Q: The target is the ribonuclease VapC from Devosia: MSGFLIDTNVVSETRKRNASPAAMDYLSRLESEHTYISVLTLGELRRGVVAKQATDKIMAAEFQSWLDDIEREYVGRTLTITAEIAHRWGEITSDRTRPVVDSLIAATAIVHGLTVVTRNVRDYQTLGIPVINPWN

The starting antibody Fv, with heavy (HC) and light (LC) chains each numbered sequentially, is: VH: EVQLLESGGGLEQPGGSLRLSCVVSGFPLRDHYVNWVRQAPGKGLEWVAIILFIFGSKYHADSVKGRFTISRDDSKNTLFLQMNNLRAEDTAVYYCTTTITTSDGEYEDFWGQGTLVTVSS VL: DIVMTQSPLSLPVSPGEPASISCRSTQSLEYDDYNNLDWYLQKPGQSPQLLIYLASNRASGVPDRFSGSGSGTYFTLKISRVEAEDFGVYYCVQDLYLEYTFGQGTKLEIK

Predicted starting complex, target first:
Amino acid sequence: MSGFLIDTNVVSETRKRNASPAAMDYLSRLESEHTYISVLTLGELRRGVVAKQATDKIMAAEFQSWLDDIEREYVGRTLTITAEIAHRWGEITSDRTRPVVDSLIAATAIVHGLTVVTRNVRDYQTLGIPVINPWN
Amino acid sequence: EVQLLESGGGLEQPGGSLRLSCVVSGFPLRDHYVNWVRQAPGKGLEWVAIILFIFGSKYHADSVKGRFTISRDDSKNTLFLQMNNLRAEDTAVYYCTTTITTSDGEYEDFWGQGTLVTVSS
Amino acid sequence: DIVMTQSPLSLPVSPGEPASISCRSTQSLEYDDYNNLDWYLQKPGQSPQLLIYLASNRASGVPDRFSGSGSGTYFTLKISRVEAEDFGVYYCVQDLYLEYTFGQGTKLEIK
């Protein structure tokens, strides 16, 4: 049974009223119990909340409330960075400097045998993992 | 053919409860955000609650927070509004509504016919 | 909280004449180069229907006599020639935030 690691940009799309119909259709067909997020995705979303607090407190509060719901939904399906994942990360980044967050997410997908679902296929293409862009 | 059909309205006393339903056909409810909007007799439109795509994040107007709960049943393609501790000011026609983005990027909205909730002692 | 103020609240007009309705918000509705302001029409005895979204885009099936404009805090809906089916109450609504805020409505009525 294959599973999916849902990247931050796909999770974020579910907050938008003008979300891509193609992306929402794809995501809705996945069995929720076979979808995962990285703990790093929670960090990226929280960073977005904090950044928004400086410019729009109402939107930041809405964003935080939505993030709380995402965390609740993914209790038990949020993948942490383990020693095994850190080792795999070292292996796949040994040839050159790579963006740390993206490459750790890739290492997570490798260790767990997951397909990455993301808008930014280029971020993962050279790392030898299955990747799907649900916008297409 | 897209169709939204509300039901469950009626007469209730202050402090009572009602559960509104909105049966959706023509698209999977899970794929779209959906709202409850109400209109008191002779008054304007007031937003009540929204449930978002896929993960079902829920938001409620301050005037109903803690008393009303939006939810959905994806297997029955049905939206709900559980209304507890009703007040006279909750008297209104309640609509379920959504906006769909077509493949060419245009918006198309859908509204039910509404269901009347009357709260009086 | 955002307050949406429409003007006028009542607009008598004869069929064939132009109409213009304004909507003002207490804060900017601009986000990511979009103005998050929609216009709805509610005809007598009917559910509301979307006319204009994102300030200036006509919803599917809306005739081109309807046009929206504006940005930031001030928006206008224009009808180039009012037809019999255009009478009813017009609402602006902000949807920048998940909590929608409607204007109080403008009743377009036969002069």

A: Every structure and binding outcome here is a prediction, with no measurement behind it.

Q: LC Asp95 hydrogen-bonds through its backbone to target Arg17. Is binding better with glycine in its place?

A: Yes, it is predicted to be better, and this candidate becomes the running best. Glycine keeps the backbone bond, which needs no side chain, so the contacts leave the gain unexplained.

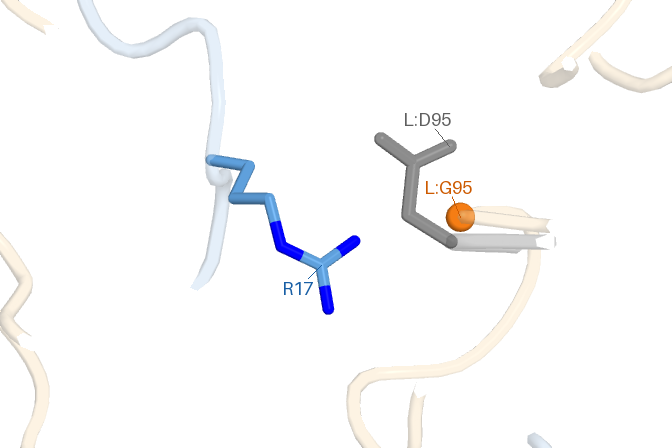
Glycine in place of LC Asp95 beside target Arg17, with the old residue gray, the new orange and the target blue. In every panel, a dashed line is a polar contact in that particular model; some don't hold up in repeat predictions, and the text doesn't count them.

Q: LC Tyr97 bonds to target Arg17 and Asp56 and rests against Asp56, Ile58, Met59 and Glu62. LC Tyr100 touches and hydrogen-bonds to Arg17. Histidine in place of Tyr97 and glutamate in place of Tyr100 would impair recognition. True?

A: Not true; predicted recognition improves, and both are kept. LC His97 retains those contacts except Glu62, while LC Gln27 gains a bond to target Asp56. LC Glu100 forms a salt bridge with target Arg17, a plausible help, though neither substitution is isolated.

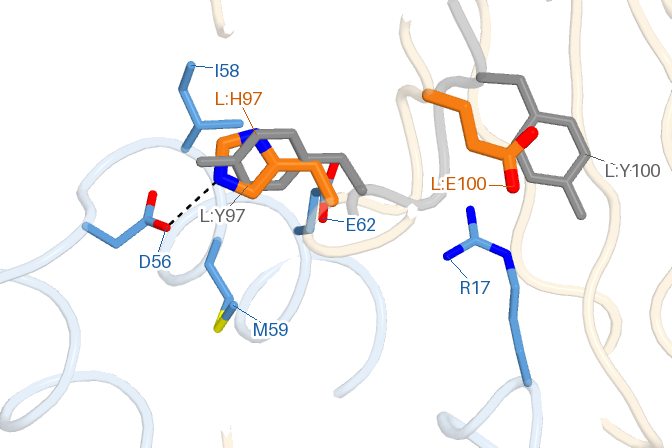
Histidine in place of LC Tyr97 and glutamate in place of LC Tyr100, near target Arg17, Asp56 and Met59.

Q: Next come phenylalanine in place of HC Tyr33, leucine in place of LC Gln27, proline in place of LC Tyr34 and threonine in place of LC Leu98. The old residues respectively touch target Arg17, bond to Asp56, graze Asn18 and make backbone bonds to Arg17 and Glu62. Gain, loss or neutral?

A: A large predicted loss, so the running best stands. LC Leu27 cannot hydrogen-bond to target Asp56, and LC Thr98 adds a bond to Glu62 but loses Arg17. Those losses, or proline constraining its loop, may contribute.

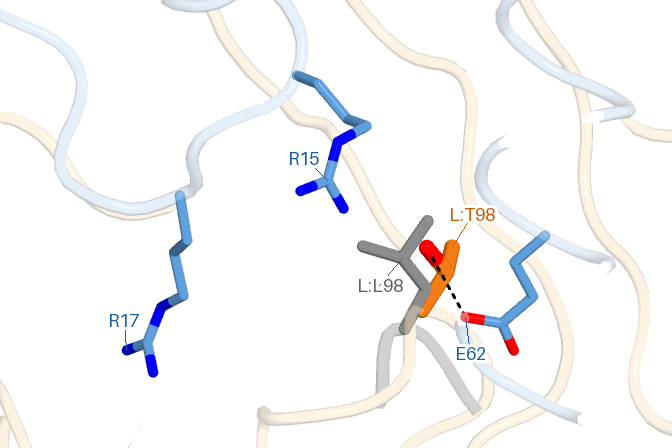
Threonine in place of LC Leu98, near target Arg15, Arg17 and Glu62.

Q: HC Tyr33 touches target Arg17, HC Phe55 sits against Thr14, Ile70, Glu73 and Tyr74, HC Tyr107 grazes Asn18, and LC Leu98 bonds to Arg17 and Glu62. Is binding better with histidine in place of Tyr33, tyrosine in place of Phe55, and phenylalanine in place of both Tyr107 and Leu98?

A: Yes, modelled binding improves, and all four carry forward. HC His33 bonds to the target's Lys16 backbone, HC Tyr55 adds a bond to Tyr74, and HC Phe107 settles against Asn18. LC Phe98 holds Glu62 but releases Arg17, which gains a salt bridge with LC Asp38. The added polar contacts may share the credit.

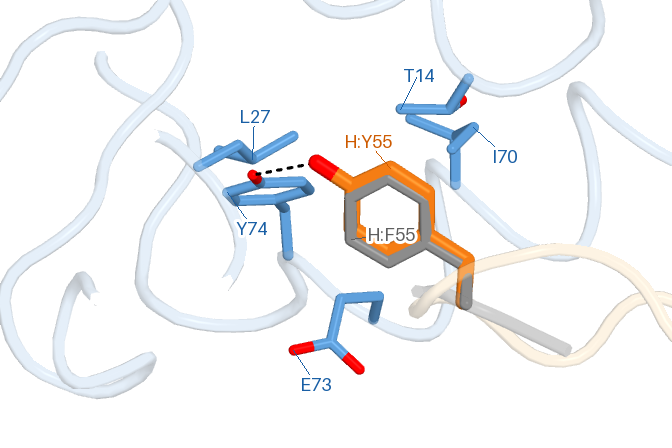
Tyrosine in place of HC Phe55, near target Thr14, Ile70 and Tyr74.

Q: HC Tyr55 bonds to target Tyr74 and HC Ser57 to Asp69. LC Tyr31 touches target Lys52, Met59 and Phe63, and LC Asp38 pairs with Arg17. Phenylalanine in place of Tyr55, leucine in place of Ser57, histidine in place of Tyr31 and glutamate in place of Asp38 would impair recognition. True?

A: True, predicted recognition falls sharply, and the candidate is dropped. No reliable binding arrangement emerges, so new contacts are unknown. Removing two hydrogen-bonding HC hydroxyls is one possible cause.

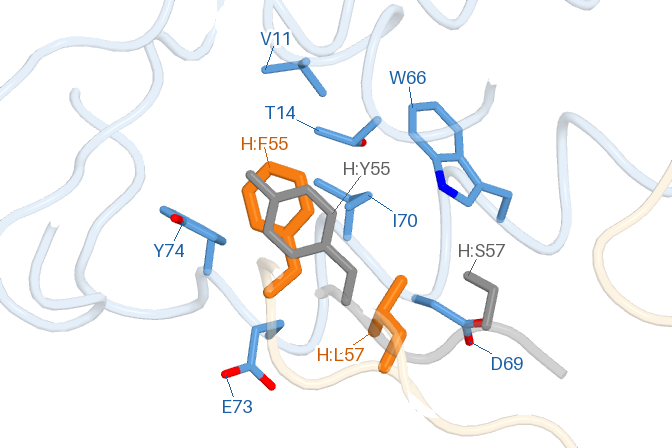
Phenylalanine in place of HC Tyr55 and leucine in place of HC Ser57, near target Asp69, Ile70 and Tyr74.

Q: HC Arg30 grazes target Ser28, and HC His33 bonds to the Lys16 backbone. Is tyrosine in place of Arg30 with asparagine in place of His33 a gain, a loss or neutral?

A: A large computed loss; neither is kept. HC Tyr30 finds no lasting contact, HC Asn33 only brushes target Lys16 and Arg17, and the antibody shifts. Weaker anchoring at either position may be responsible.

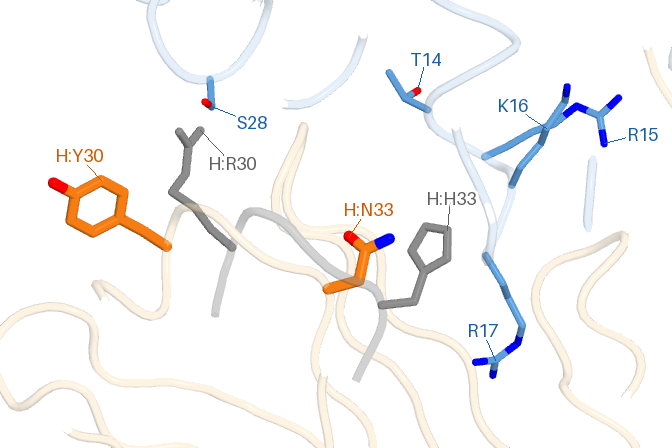
Tyrosine in place of HC Arg30 and asparagine in place of HC His33, near target Lys16, Arg17 and Ser28.

Q: HC Phe53 touches target Thr14 and Met24, HC Tyr59 bonds to the Glu62 and Trp66 backbones, HC Phe107 touches Asn18, and LC Asn36 grazes Arg17. Does binding improve with tryptophan in place of Phe53, arginine in place of Tyr59, threonine in place of Phe107 and glutamate in place of Asn36?

A: No, it is predicted to be far worse, so the running best stays. HC Trp53 bonds to the target's Thr14 backbone and HC Arg59 forms a salt bridge with Asp69, but HC Thr107 disengages and LC Tyr31 loses Lys52 and Phe63. The larger side chains may disturb the overall fit despite their new bonds.

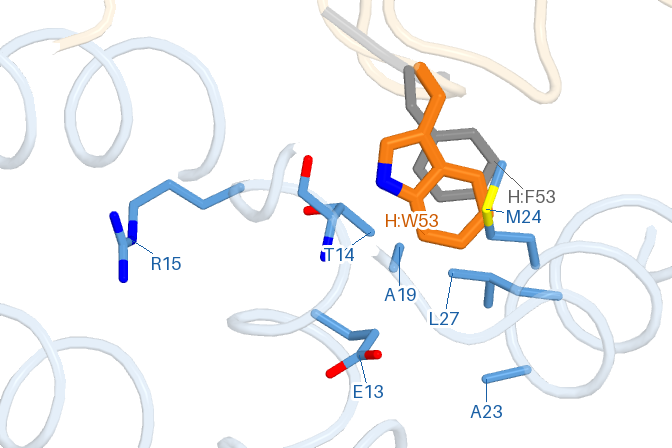
Tryptophan in place of HC Phe53, near target Thr14, Ala19 and Met24.

Q: HC Asp31 bonds to target Ser28, and HC Phe53 lies against Thr14 and Met24. Alanine in place of each would impair recognition. True?

A: Not true; recognition is expected to improve, making this the running best. HC Ala31 meets target Met24, while HC Ala53 hardly reaches the target. HC Ile54 gains target Thr14, LC Asn36 bonds to Arg17, and LC Phe98 reaches Phe63. Less bulk, or less negative charge near target Asp25, may allow closer seating.

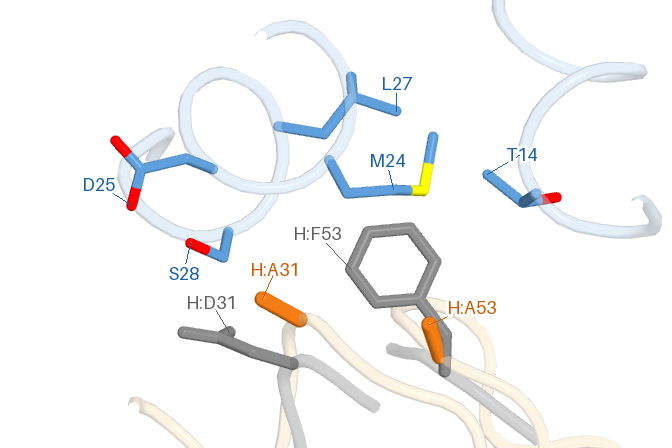
Alanine in place of HC Asp31 and HC Phe53, near target Thr14, Met24 and Ser28.

Q: LC Tyr31 now bonds to target Arg15 besides touching Lys52, Met59 and Phe63, and LC Tyr34 grazes Asn18. How would you label phenylalanine in place of Tyr31 with tryptophan in place of Tyr34: gain, loss or neutral?

A: Neutral by prediction, and not adopted. LC Phe31 loses the bond but keeps the packing, suggesting the ring matters more than the hydroxyl. LC Trp34 remains peripheral.

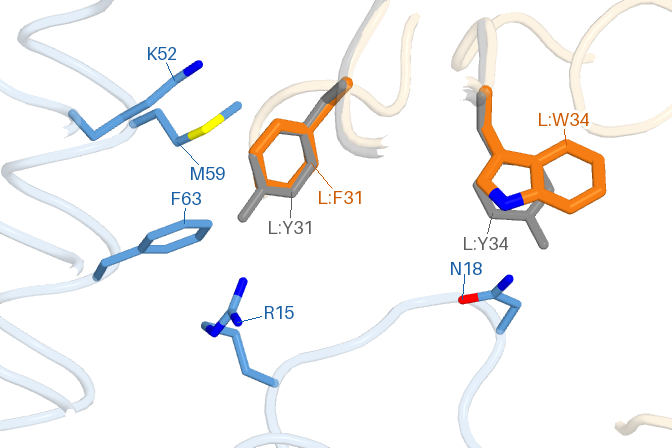
Phenylalanine in place of LC Tyr31 and tryptophan in place of LC Tyr34, near target Arg15, Asn18 and Met59.

Q: HC His33 bonds to the target's Lys16 backbone, and HC Phe107 touches Asn18. Is binding better with tyrosine in place of His33 and glycine in place of Phe107?

A: No, modelled binding is about the same, and the running best stands. HC Tyr33 leans on target Arg17, HC Gly107 has no stable contact, and LC Asn36 loses its bond. The new packing may offset the losses, or they may matter little.

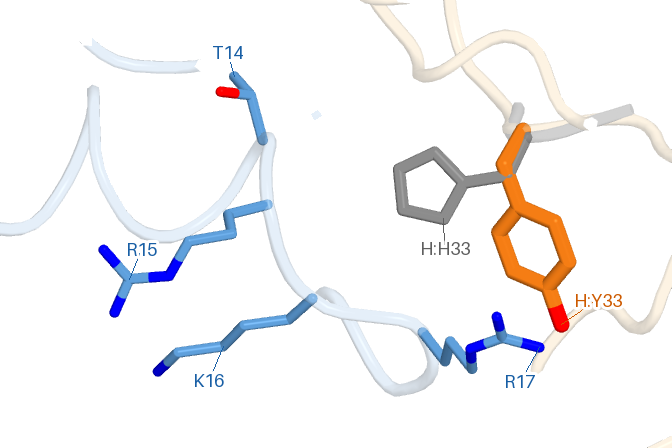
Tyrosine in place of HC His33, near target Lys16 and Arg17.

Q: HC Ser57 touches target Trp66 and bonds to Asp69, while LC Asp38 pairs with Arg17. Leucine in place of Ser57 and threonine in place of Asp38 would impair recognition. True?

A: True, predicted recognition is impaired; both are dropped. HC Leu57 touches target Trp66, Asp69 and Ile70, but the serine's bond, the salt bridge and HC Tyr59's bonds disappear. Extra packing apparently cannot replace these polar contacts.

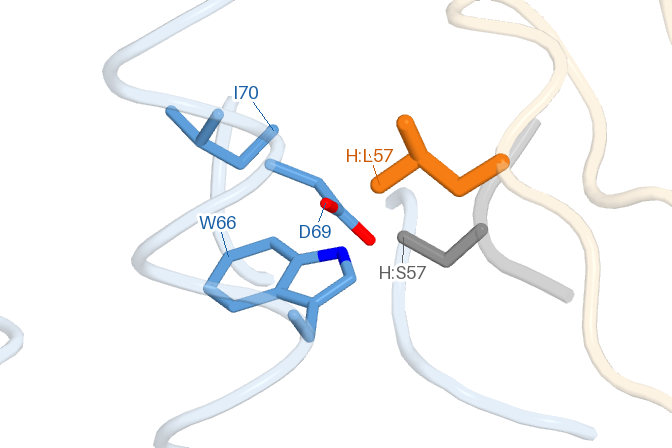
Leucine in place of HC Ser57, near target Trp66, Asp69 and Ile70.

Q: HC Thr101 touches target Pro21. LC Glu99 makes a backbone bond to target Glu62, with their negative charges close. Is valine in place of Thr101 with serine in place of Glu99 a gain, a loss or neutral?

A: Computed as neutral, so neither carries forward. HC Val101 adds contact with target Asn18, and LC Ser99 trades the repulsion for a hydrogen bond. LC His97 loses target Glu62, but the contacts don't clearly explain the tie.

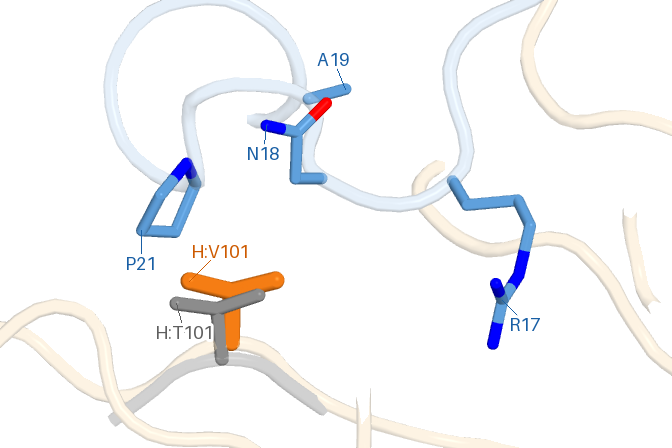
Valine in place of HC Thr101, near target Asn18 and Pro21.

Q: HC Ala31 touches target Met24, and LC Phe98 contacts Arg15, Glu62 and Phe63. Does binding improve with serine in place of Ala31 and tyrosine in place of Phe98?

A: No, it is expected to be about the same, leaving the running best unchanged. Both keep their contacts, and LC Tyr98 adds a bond to the target's Arg15 backbone, perhaps only repaying the cost of shedding water.

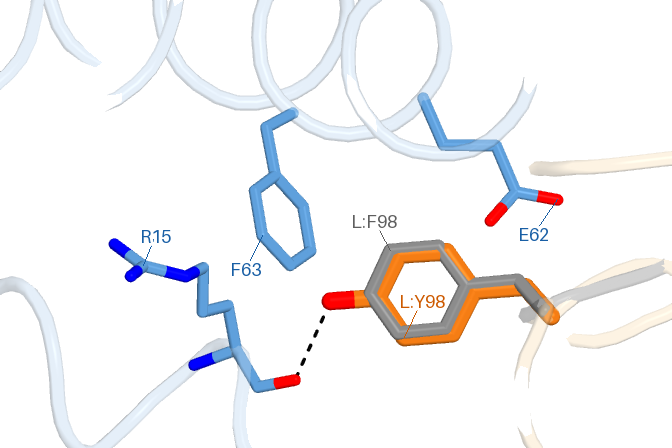
Tyrosine in place of LC Phe98, near target Arg15, Glu62 and Phe63.

Q: HC Tyr59 bonds to the target's Glu62 and Trp66 backbones, and HC Phe107 touches Asn18. Phenylalanine in place of Tyr59 and tryptophan in place of Phe107 would impair recognition. True?

A: Not true; predicted recognition stays steady, and neither is adopted. HC Phe59 loses the bonds but rests against target Glu62 and Ser65, while HC Trp107 spans Arg17 and Asn18. Broader packing may compensate.

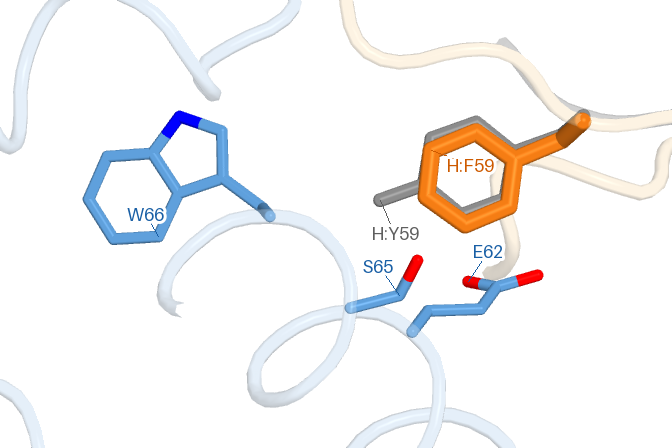
Phenylalanine in place of HC Tyr59, near target Glu62, Ser65 and Trp66.

Q: Which candidate is best overall?

A: The one carrying HC Ala31, His33, Ala53, Tyr55 and Phe107 with LC Gly95, His97, Phe98 and Glu100, predicted to bind far better than the start: VH: EVQLLESGGGLEQPGGSLRLSCVVSGFPLRAHHVNWVRQAPGKGLEWVAIILAIYGSKYHADSVKGRFTISRDDSKNTLFLQMNNLRAEDTAVYYCTTTITTSDGEFEDFWGQGTLVTVSS VL: DIVMTQSPLSLPVSPGEPASISCRSTQSLEYDDYNNLDWYLQKPGQSPQLLIYLASNRASGVPDRFSGSGSGTYFTLKISRVEAEDFGVYYCVQGLHFEETFGQGTKLEIK

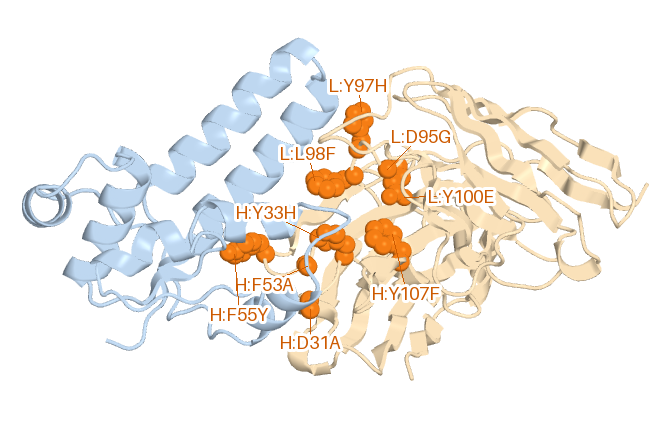
The final complex, with the target pale blue, the binder pale orange and side chains changed from the start as orange spheres.

Q: What does this target want from a binder?

A: The predictions favor acidic and polar partners for target Arg17, such as LC Asp38 and Asn36. They favor rings at LC 31, 97 and 98 over the target's Ile58, Met59, Glu62 and Phe63, with LC Gln27 and His97 bonding to Asp56. On the heavy chain, they favor Ile54 against target Leu27, Tyr55 against Ile70 and Tyr74, small polar Ser57 beside Asp69, a ring at HC 59, histidine or tyrosine at HC 33, and small residues at HC 31 and 53 near target Met24. HC 107 tolerates both glycine and tryptophan.

They disfavor combinations that strip polar partners from target Asp56, Asp69 or Arg17, add bulk at HC 53 and 59, or replace HC Arg30 and His33 together. Because most substitutions come in groups, these individual preferences remain inferences.